# Side-chain substitutions in a minibinder against excinuclease ABC subunit A

The target was excinuclease ABC subunit A from Pseudomonadota, possibly a single domain of it: MSIRSFLPAALIALATAFTAAPAHADPCEDIAKQLAGQIDGLKVNFSAANITYLTHPAAKELSLGCRGKDYSIELFAKTDRKMKPEFFNLVGSATALVFTVPKDDATTGTSRCLKRMGILRGNTITMRYRRLNLECTRNKADASITVRRGKNE

The starting design was a 90-residue minibinder: SREAREIAERYGMPEDIIKLFEMPYEGFYRLHKPRAKNLTPEALEEIRRNMEELFELMKKVVAEAGLGISEEEIRRAIDEMEALVLRRLQ

Backbone model:
């Protein structure tokens, strides 16, 4: 038994008109479902305030942020400071799917950003690669990356 | 995020709840950082709406966990987080 089976057509039509924006799932929730369907071990955890939090064994933290109706999307991932190959694979795969870019480009760009951190370039790297804007940060315990689509995209 | 963690600790939140407080704080900052120089009324309204959603989530989590943190205390913690986000975006 579902609440929808008890609601007449007039209530459904009203809900559609009233919830034109909310009737569309949070854009991040739709994208998160696609990720969970295509990346083994990825699960949707919860959503709050335009951010959908995900889990995957290769990451301490994984999330999608979506701002406004223009779907300004950001992918955030965090792991241990000593990054394992599984983390690079996860970030590359997720980036390719979220931003609809070739897997090789996503993997190259995200790996380059994460690997450039060091004595010469510091603990925060900002770079652009193939219409992706990438920001990588590390501290004593963690390494993280934020991926956004470049301007005008 | 030390400041966001310190807020949660002052209200007696356990580690799992502190993470639920700290992660959205960092997420809100990242989400709005690209437009920090041009925080429009629309952007401020989005931040306010996001904080209200977090307040409702925290009420549910605190109640389910039986933590004894009052709704007023949760509201104050969220208001402090909002102030912290806005200050960091400047």
């Amino acid at each position: 038994m579902s609440i929808r089976s008890f609601l007449p057509a007039a209530l459904i039509a009203l809900a559609t008109a009233f919830t034109a924006a909310p009737a569309h799932a949070d854009p991040c929730e739709d994208i998160a479902k696609q990720l969970a369907g295509q990346i083994d071990g990825l699960k949707v955890n919860f959503s709050a305030a335009n951010i959908t939090y995900l889990t995957h064994p290769a990451a301490k933290e994984l999330s999608l942020g979506c701002r406004g109706k223009d779907y300004s999307i950001e992918l955030f991932a965090k792991t241990d400071r000593k990054m394992k190959p599984e983390f690079f694979n996860l970030v590359g795969s997720a980036t390719a799917l979220v931003f609809t870019v070739p897997k090789d480009d996503a993997t190259t760009g995200t790996s380059r950003c994460l690997k450039r951190m060091g004595i010469l370039r510091g603990n925060t790297i900002t770079m652009r690669y193939r219409r992706l804007n990438l920001e990588c940060t590390r501290n004593k315990a963690d390494a993280s990356i934020t991926v956004r689509r470049g301007k005008n995209e | 995020s030390r400041e966001a963690r310190e807020i949660a600790e002052r209200y007696g939140m356990p580690e799992d709840i502190i993470k639920l407080f700290e992660m959205p704080y960092e997420g809100f900052y990242r989400l709005h950082k690209p437009r920090a120089k041009n925080l429009t009324p629309e952007a401020l309204e989005e931040i306010r709406r996001n904080m209200e959603e977090l307040f409702e989530l925290m009420k549910k989590v605190v109640a389910e966990a039986g933590l004894g943190i009052s709704e007023e205390e949760i509201r104050r913690a969220i208001d402090e987080m909002e102030a912290l986000v806005l200050r960091r975006l400047q």

The site lay mainly on the target's strands and adjoining loops. It offered nonpolar surface at F46, A49, I51 and Y53, and charged groups at R67, E74, E135 and R148. The binder faced it with helices 2 and 3 and the loop between them.

All structures were computer models, and effects on binding were predicted from their interfaces rather than measured. Each variant was compared with its parent, the best design up to that point.

## Helix 2 and the surface around target E74

The first variant changed L to D at position 31, where the helix 2 leucine had rested against target G65, C66 and R67. It scored far below the parent and could not be placed reliably on the target. A short, charged side chain probably paid to shed its water without replacing the leucine's packing.

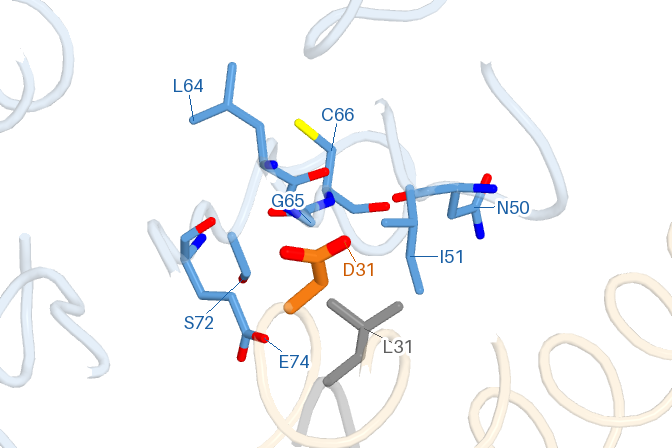
L to D at position 31, laid onto the parent's pose, with the old side chain gray, the new one orange and target residues including G65, C66 and E74 blue. Throughout, dashed lines are the polar contacts of just the one model drawn; the text counts only contacts that most of the models share.

Binder R30 formed a salt bridge with target E74, lay against F76 and made a backbone hydrogen bond to R148. With R to Y at position 30, predicted affinity was much lower. No dependable binding pose emerged, plausibly because a neutral ring could not supply the charge that paired with E74.

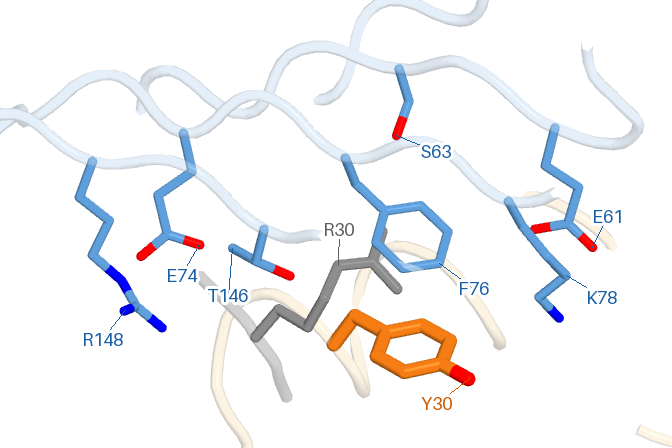
R to Y at position 30, with target E74, F76 and R148.

## The target loops at A49 and R67

In helix 3, E to T at position 53 replaced a glutamate that touched target A49 and hydrogen-bonded to its backbone. Predicted affinity decreased, and the binder's placement became uncertain. Threonine may have been too short to reach that backbone, and it generally suits helices less well.

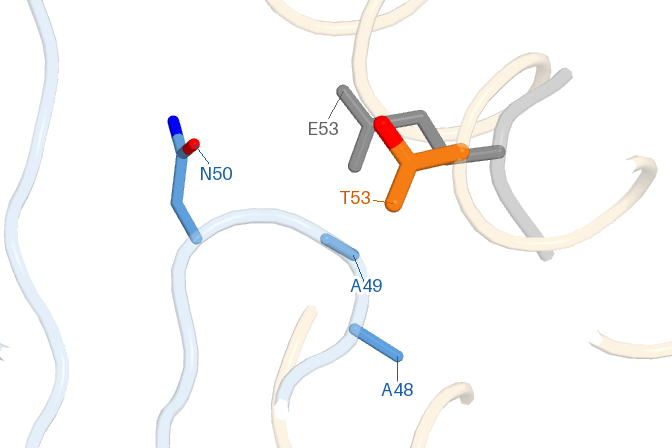
E to T at position 53, with target A48, A49 and N50.

The substitution of L to V at position 31 put a smaller hydrophobic residue in place of the leucine lying along target G65 to R67. This variant was far inferior by the score and had no well-defined pose. Hydrophobicity alone appeared insufficient, since valine branches close to the backbone and lacks leucine's reach.

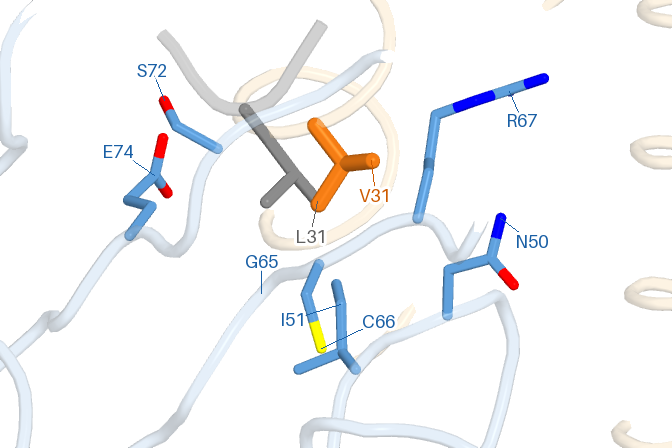
L to V at position 31, with target G65, C66 and R67.

With L to M at position 31, the same target stretch was offered a longer, unbranched side chain. The variant scored below the parent, though less severely than the aspartate and valine variants. Its pose was also unreliable, but the ranking suggested that methionine supplied some of leucine's bulk without matching its shape.

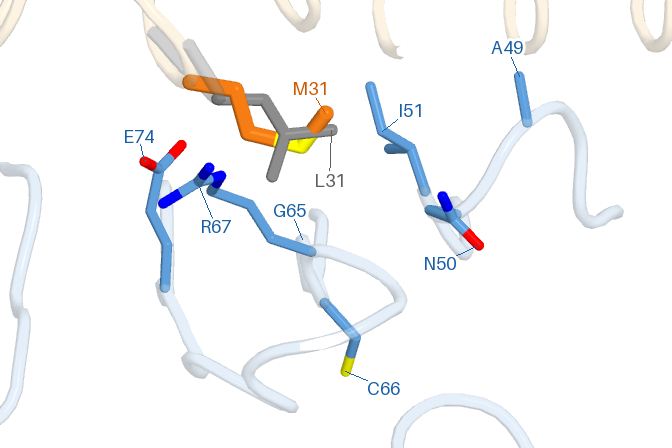
L to M at position 31, with target I51, G65, C66 and R67.

Binder N50, in helix 3, sat against target A49. Changing N to F at position 50 was expected to reduce affinity sharply. Modelling gave no trustworthy arrangement of the complex; the rigid ring may have been too large for the space beside the target loop.

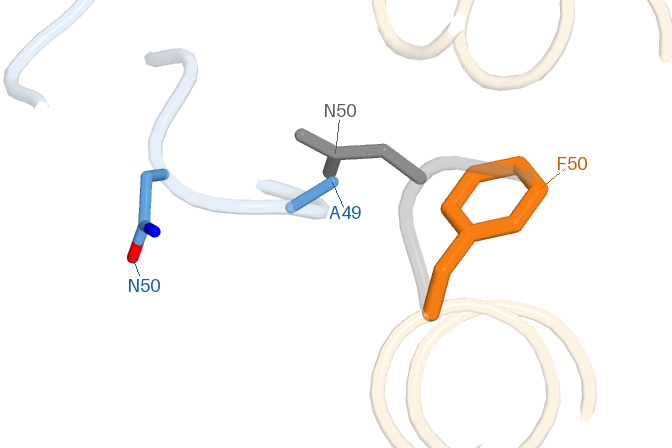
N to F at binder position 50, with target A49 and N50.

## Helix 2 between target E135 and Y53

The next variant carried K to Y at position 33, whose lysine had formed a salt bridge with target E135. Predicted affinity decreased steeply, so the starting design remained the parent. The variant found no settled pose, and loss of the charge pair was the simplest explanation.

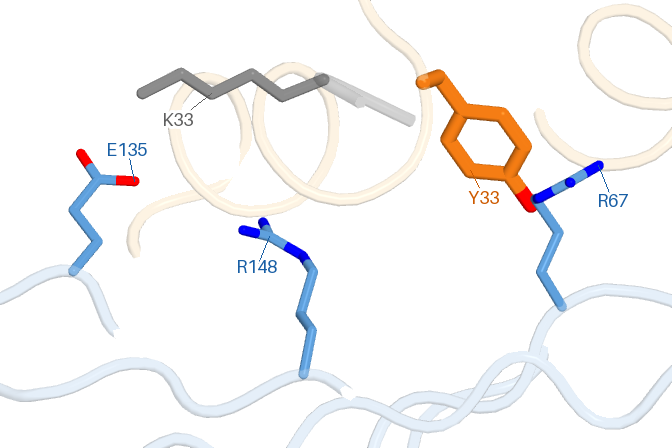
K to Y at position 33, laid onto the parent's pose, with target R67, E135 and R148.

Earlier in helix 2, P to M at position 24 replaced a proline that only grazed target Y53. The variant scored far above the parent and was carried forward. M24 made equally little contact with Y53, but binder L31 now met target N50, and binder L54 met target A49. Because proline restricts the backbone and lacks an amide hydrogen, its removal may have let the helix settle better against the target.

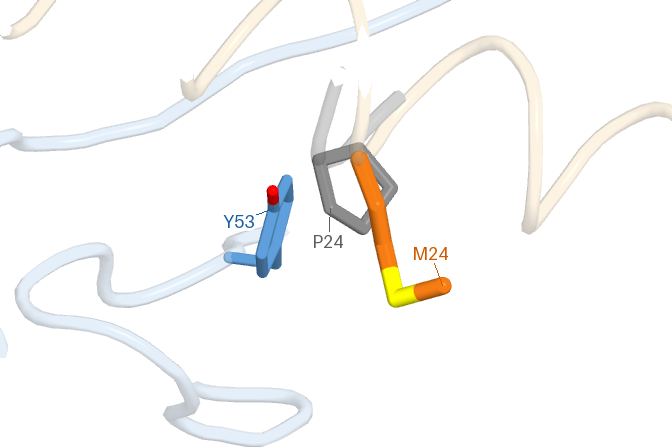
P to M at position 24, with target Y53.

In this new parent, binder R30 still engaged target E74, F76 and R148. The substitution of R to W at position 30 gave a much lower predicted affinity and left the pose unresolved. As with tyrosine, aromatic surface apparently could not stand in for arginine's charged tip.

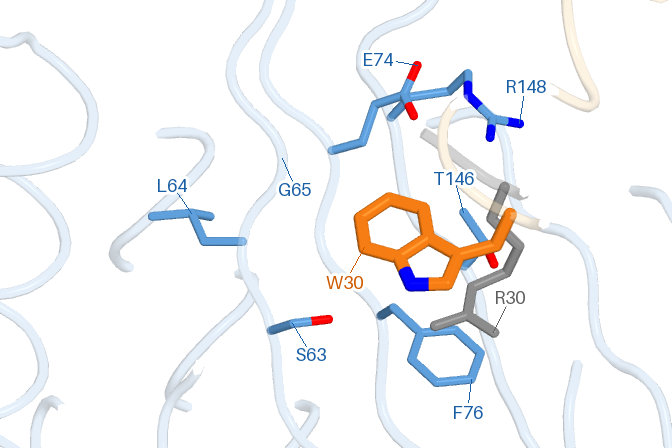
R to W at position 30, with target E74, F76, T146 and R148.

## Polar contacts at target N50 and E74

In helix 3, E to Q at position 46 neutralized a glutamate that hydrogen-bonded to target N50. The variant scored about level with the parent and was not kept. Q46 retained that bond and added one to the backbone of target R67, while contacts appeared elsewhere, including binder L20 with target L11. The amide seemed an adequate replacement, but the extra contacts brought no clear predicted benefit.

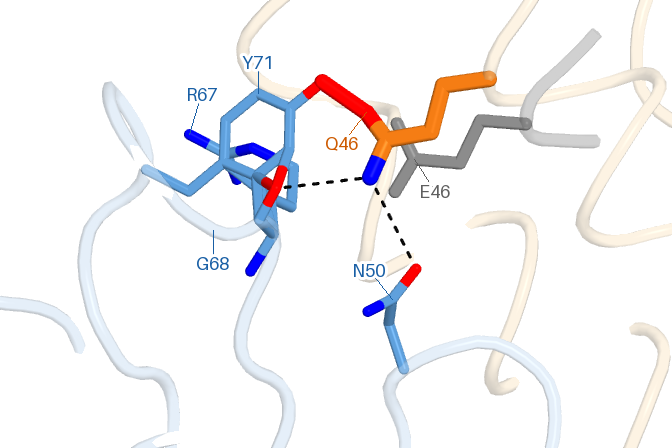
E to Q at position 46, with target N50, R67 and G68.

The substitution of R to K at position 30 preserved the positive charge of the residue that paired with target E74 and contacted F76 and R148. By the score it was far inferior, and no reliable complex was obtained. Charge alone therefore seemed insufficient. Arginine's length and flat guanidinium group probably let it engage E74 and F76 together, as lysine, tyrosine and tryptophan could not.

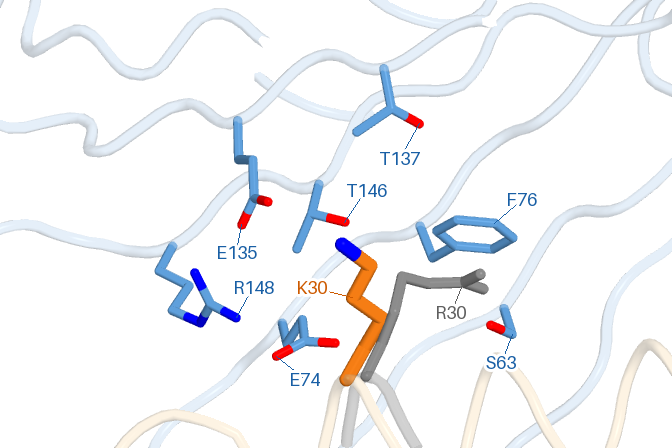
R to K at position 30, with target E74, F76 and R148.

Another variant changed N to Y at position 50, where the binder's asparagine leaned on target A49. Predicted affinity was lower than the parent's. The tyrosine touched target A49 and N50 and hydrogen-bonded to the latter, but the binder shifted, its L31 trading contact with target N50 for C66. Together with the phenylalanine result, this suggested that a ring here was hard to fit without disturbing the pose.

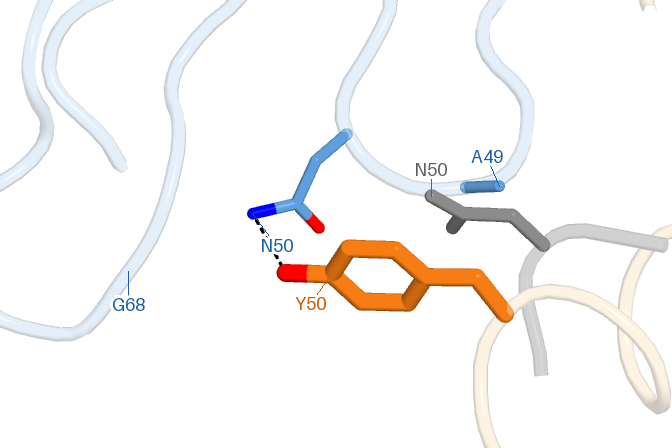
N to Y at binder position 50, with target A49, N50 and G68.

## The edges of the interface on helix 3

The substitution of A to I at position 43 enlarged a residue that had no persistent contact with the target. Predicted affinity increased, and this variant, carrying both M24 and I43, became the parent. The isoleucine had no consistent target partner either, so the contacts did not explain the gain.

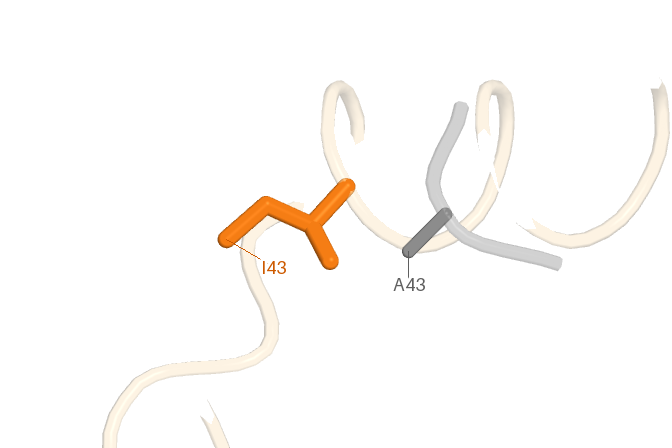
A to I at position 43, with no target residue near enough to be drawn.

Farther along the helix, E to T at position 64 replaced another residue without a regular partner on the target. Predicted affinity was essentially unchanged, and the parent was retained. T64 touched target A10, and binder E42 gained a salt bridge with target K69, but these peripheral contacts were perhaps too exposed to contribute much.

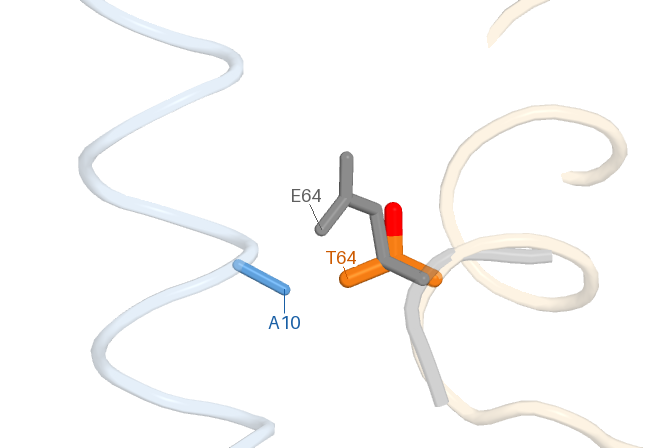
E to T at position 64, with target A10.

## The binder loop and helix 2 against target R67 and A49

In the binder loop, R35 lay against target R67, bringing like charges together. A variant with R to E at position 35 scored about the same as the parent and was set aside. E35 formed a salt bridge with R67, as did binder E46, and binder L31 and H32 gained packing contacts. However, L31 lost a backbone hydrogen bond to R67, and this, with the cost of desolvating the charges, may have offset the gains.

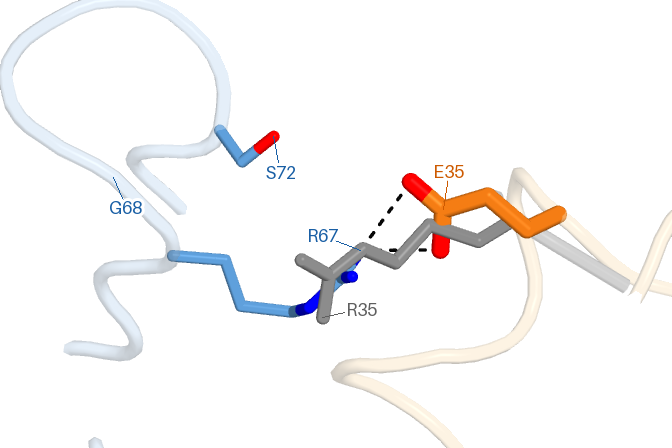
R to E at position 35, with target R67, G68 and S72.

In helix 2, F to Q at position 28 exchanged a ring resting on target A49 for a polar amide. The substitution was expected to enhance affinity and was kept. Q28 hydrogen-bonded to the backbone of A49, as binder N50 now did too. Salt bridges absent from the parent's model returned, joining binder R30 to target E74 and binder E46 to target R67, while binder M23 lost contact with target F46. The loop's backbone was probably better served by a hydrogen-bonding partner than by a ring.

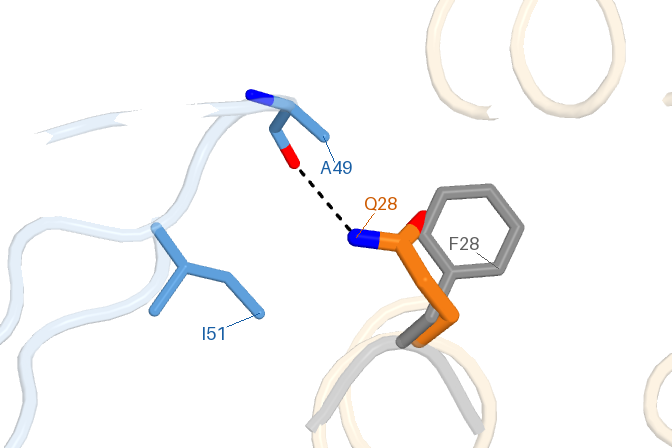
F to Q at position 28, with target A49 and I51.

## The whole interface

The best design combined P to M at position 24, A to I at position 43 and F to Q at position 28: SREAREIAERYGMPEDIIKLFEMMYEGQYRLHKPRAKNLTPEILEEIRRNMEELFELMKKVVAEAGLGISEEEIRRAIDEMEALVLRRLQ

It scored far above the starting design, and its interface was modelled with confidence.

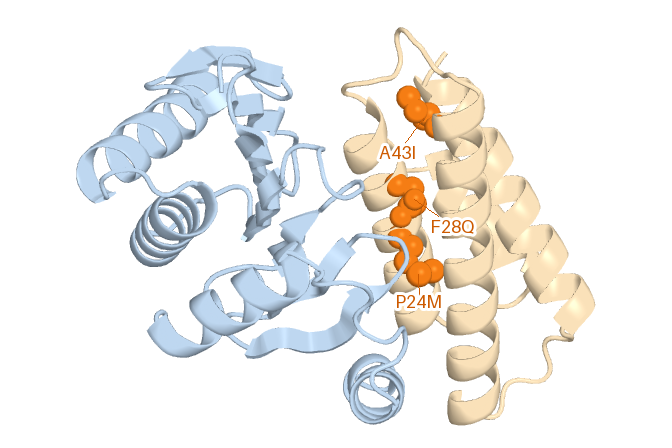
The final complex, with the target pale blue, the binder pale orange and side chains that differ from the start as orange spheres.

The predictions favored a binder anchored by helix 2, with arginine at position 30 against target E74 and F76, leucine at 31 against target G65 and R67, and lysine at 33 opposite target E135. Around target A49 they favored polar side chains able to reach the backbone, namely binder Q28, N50 and E53. Nonpolar contacts, whose importance was not tested, extended the interface: binder L20, M23, L57 and V61 met target L11, Y53, F46 and L14, respectively.

Methionine was preferred to proline at binder position 24, and isoleucine to alanine at 43, despite little direct contact. The substitutions at 35, 46 and 64 made little predicted difference, even though they added contacts. The changes to avoid were aromatic rings at 30, 33 and 50, threonine at 53, aspartate at 31, and even conservative replacements of binder R30 or L31, where the exact shape of the side chain appeared to matter.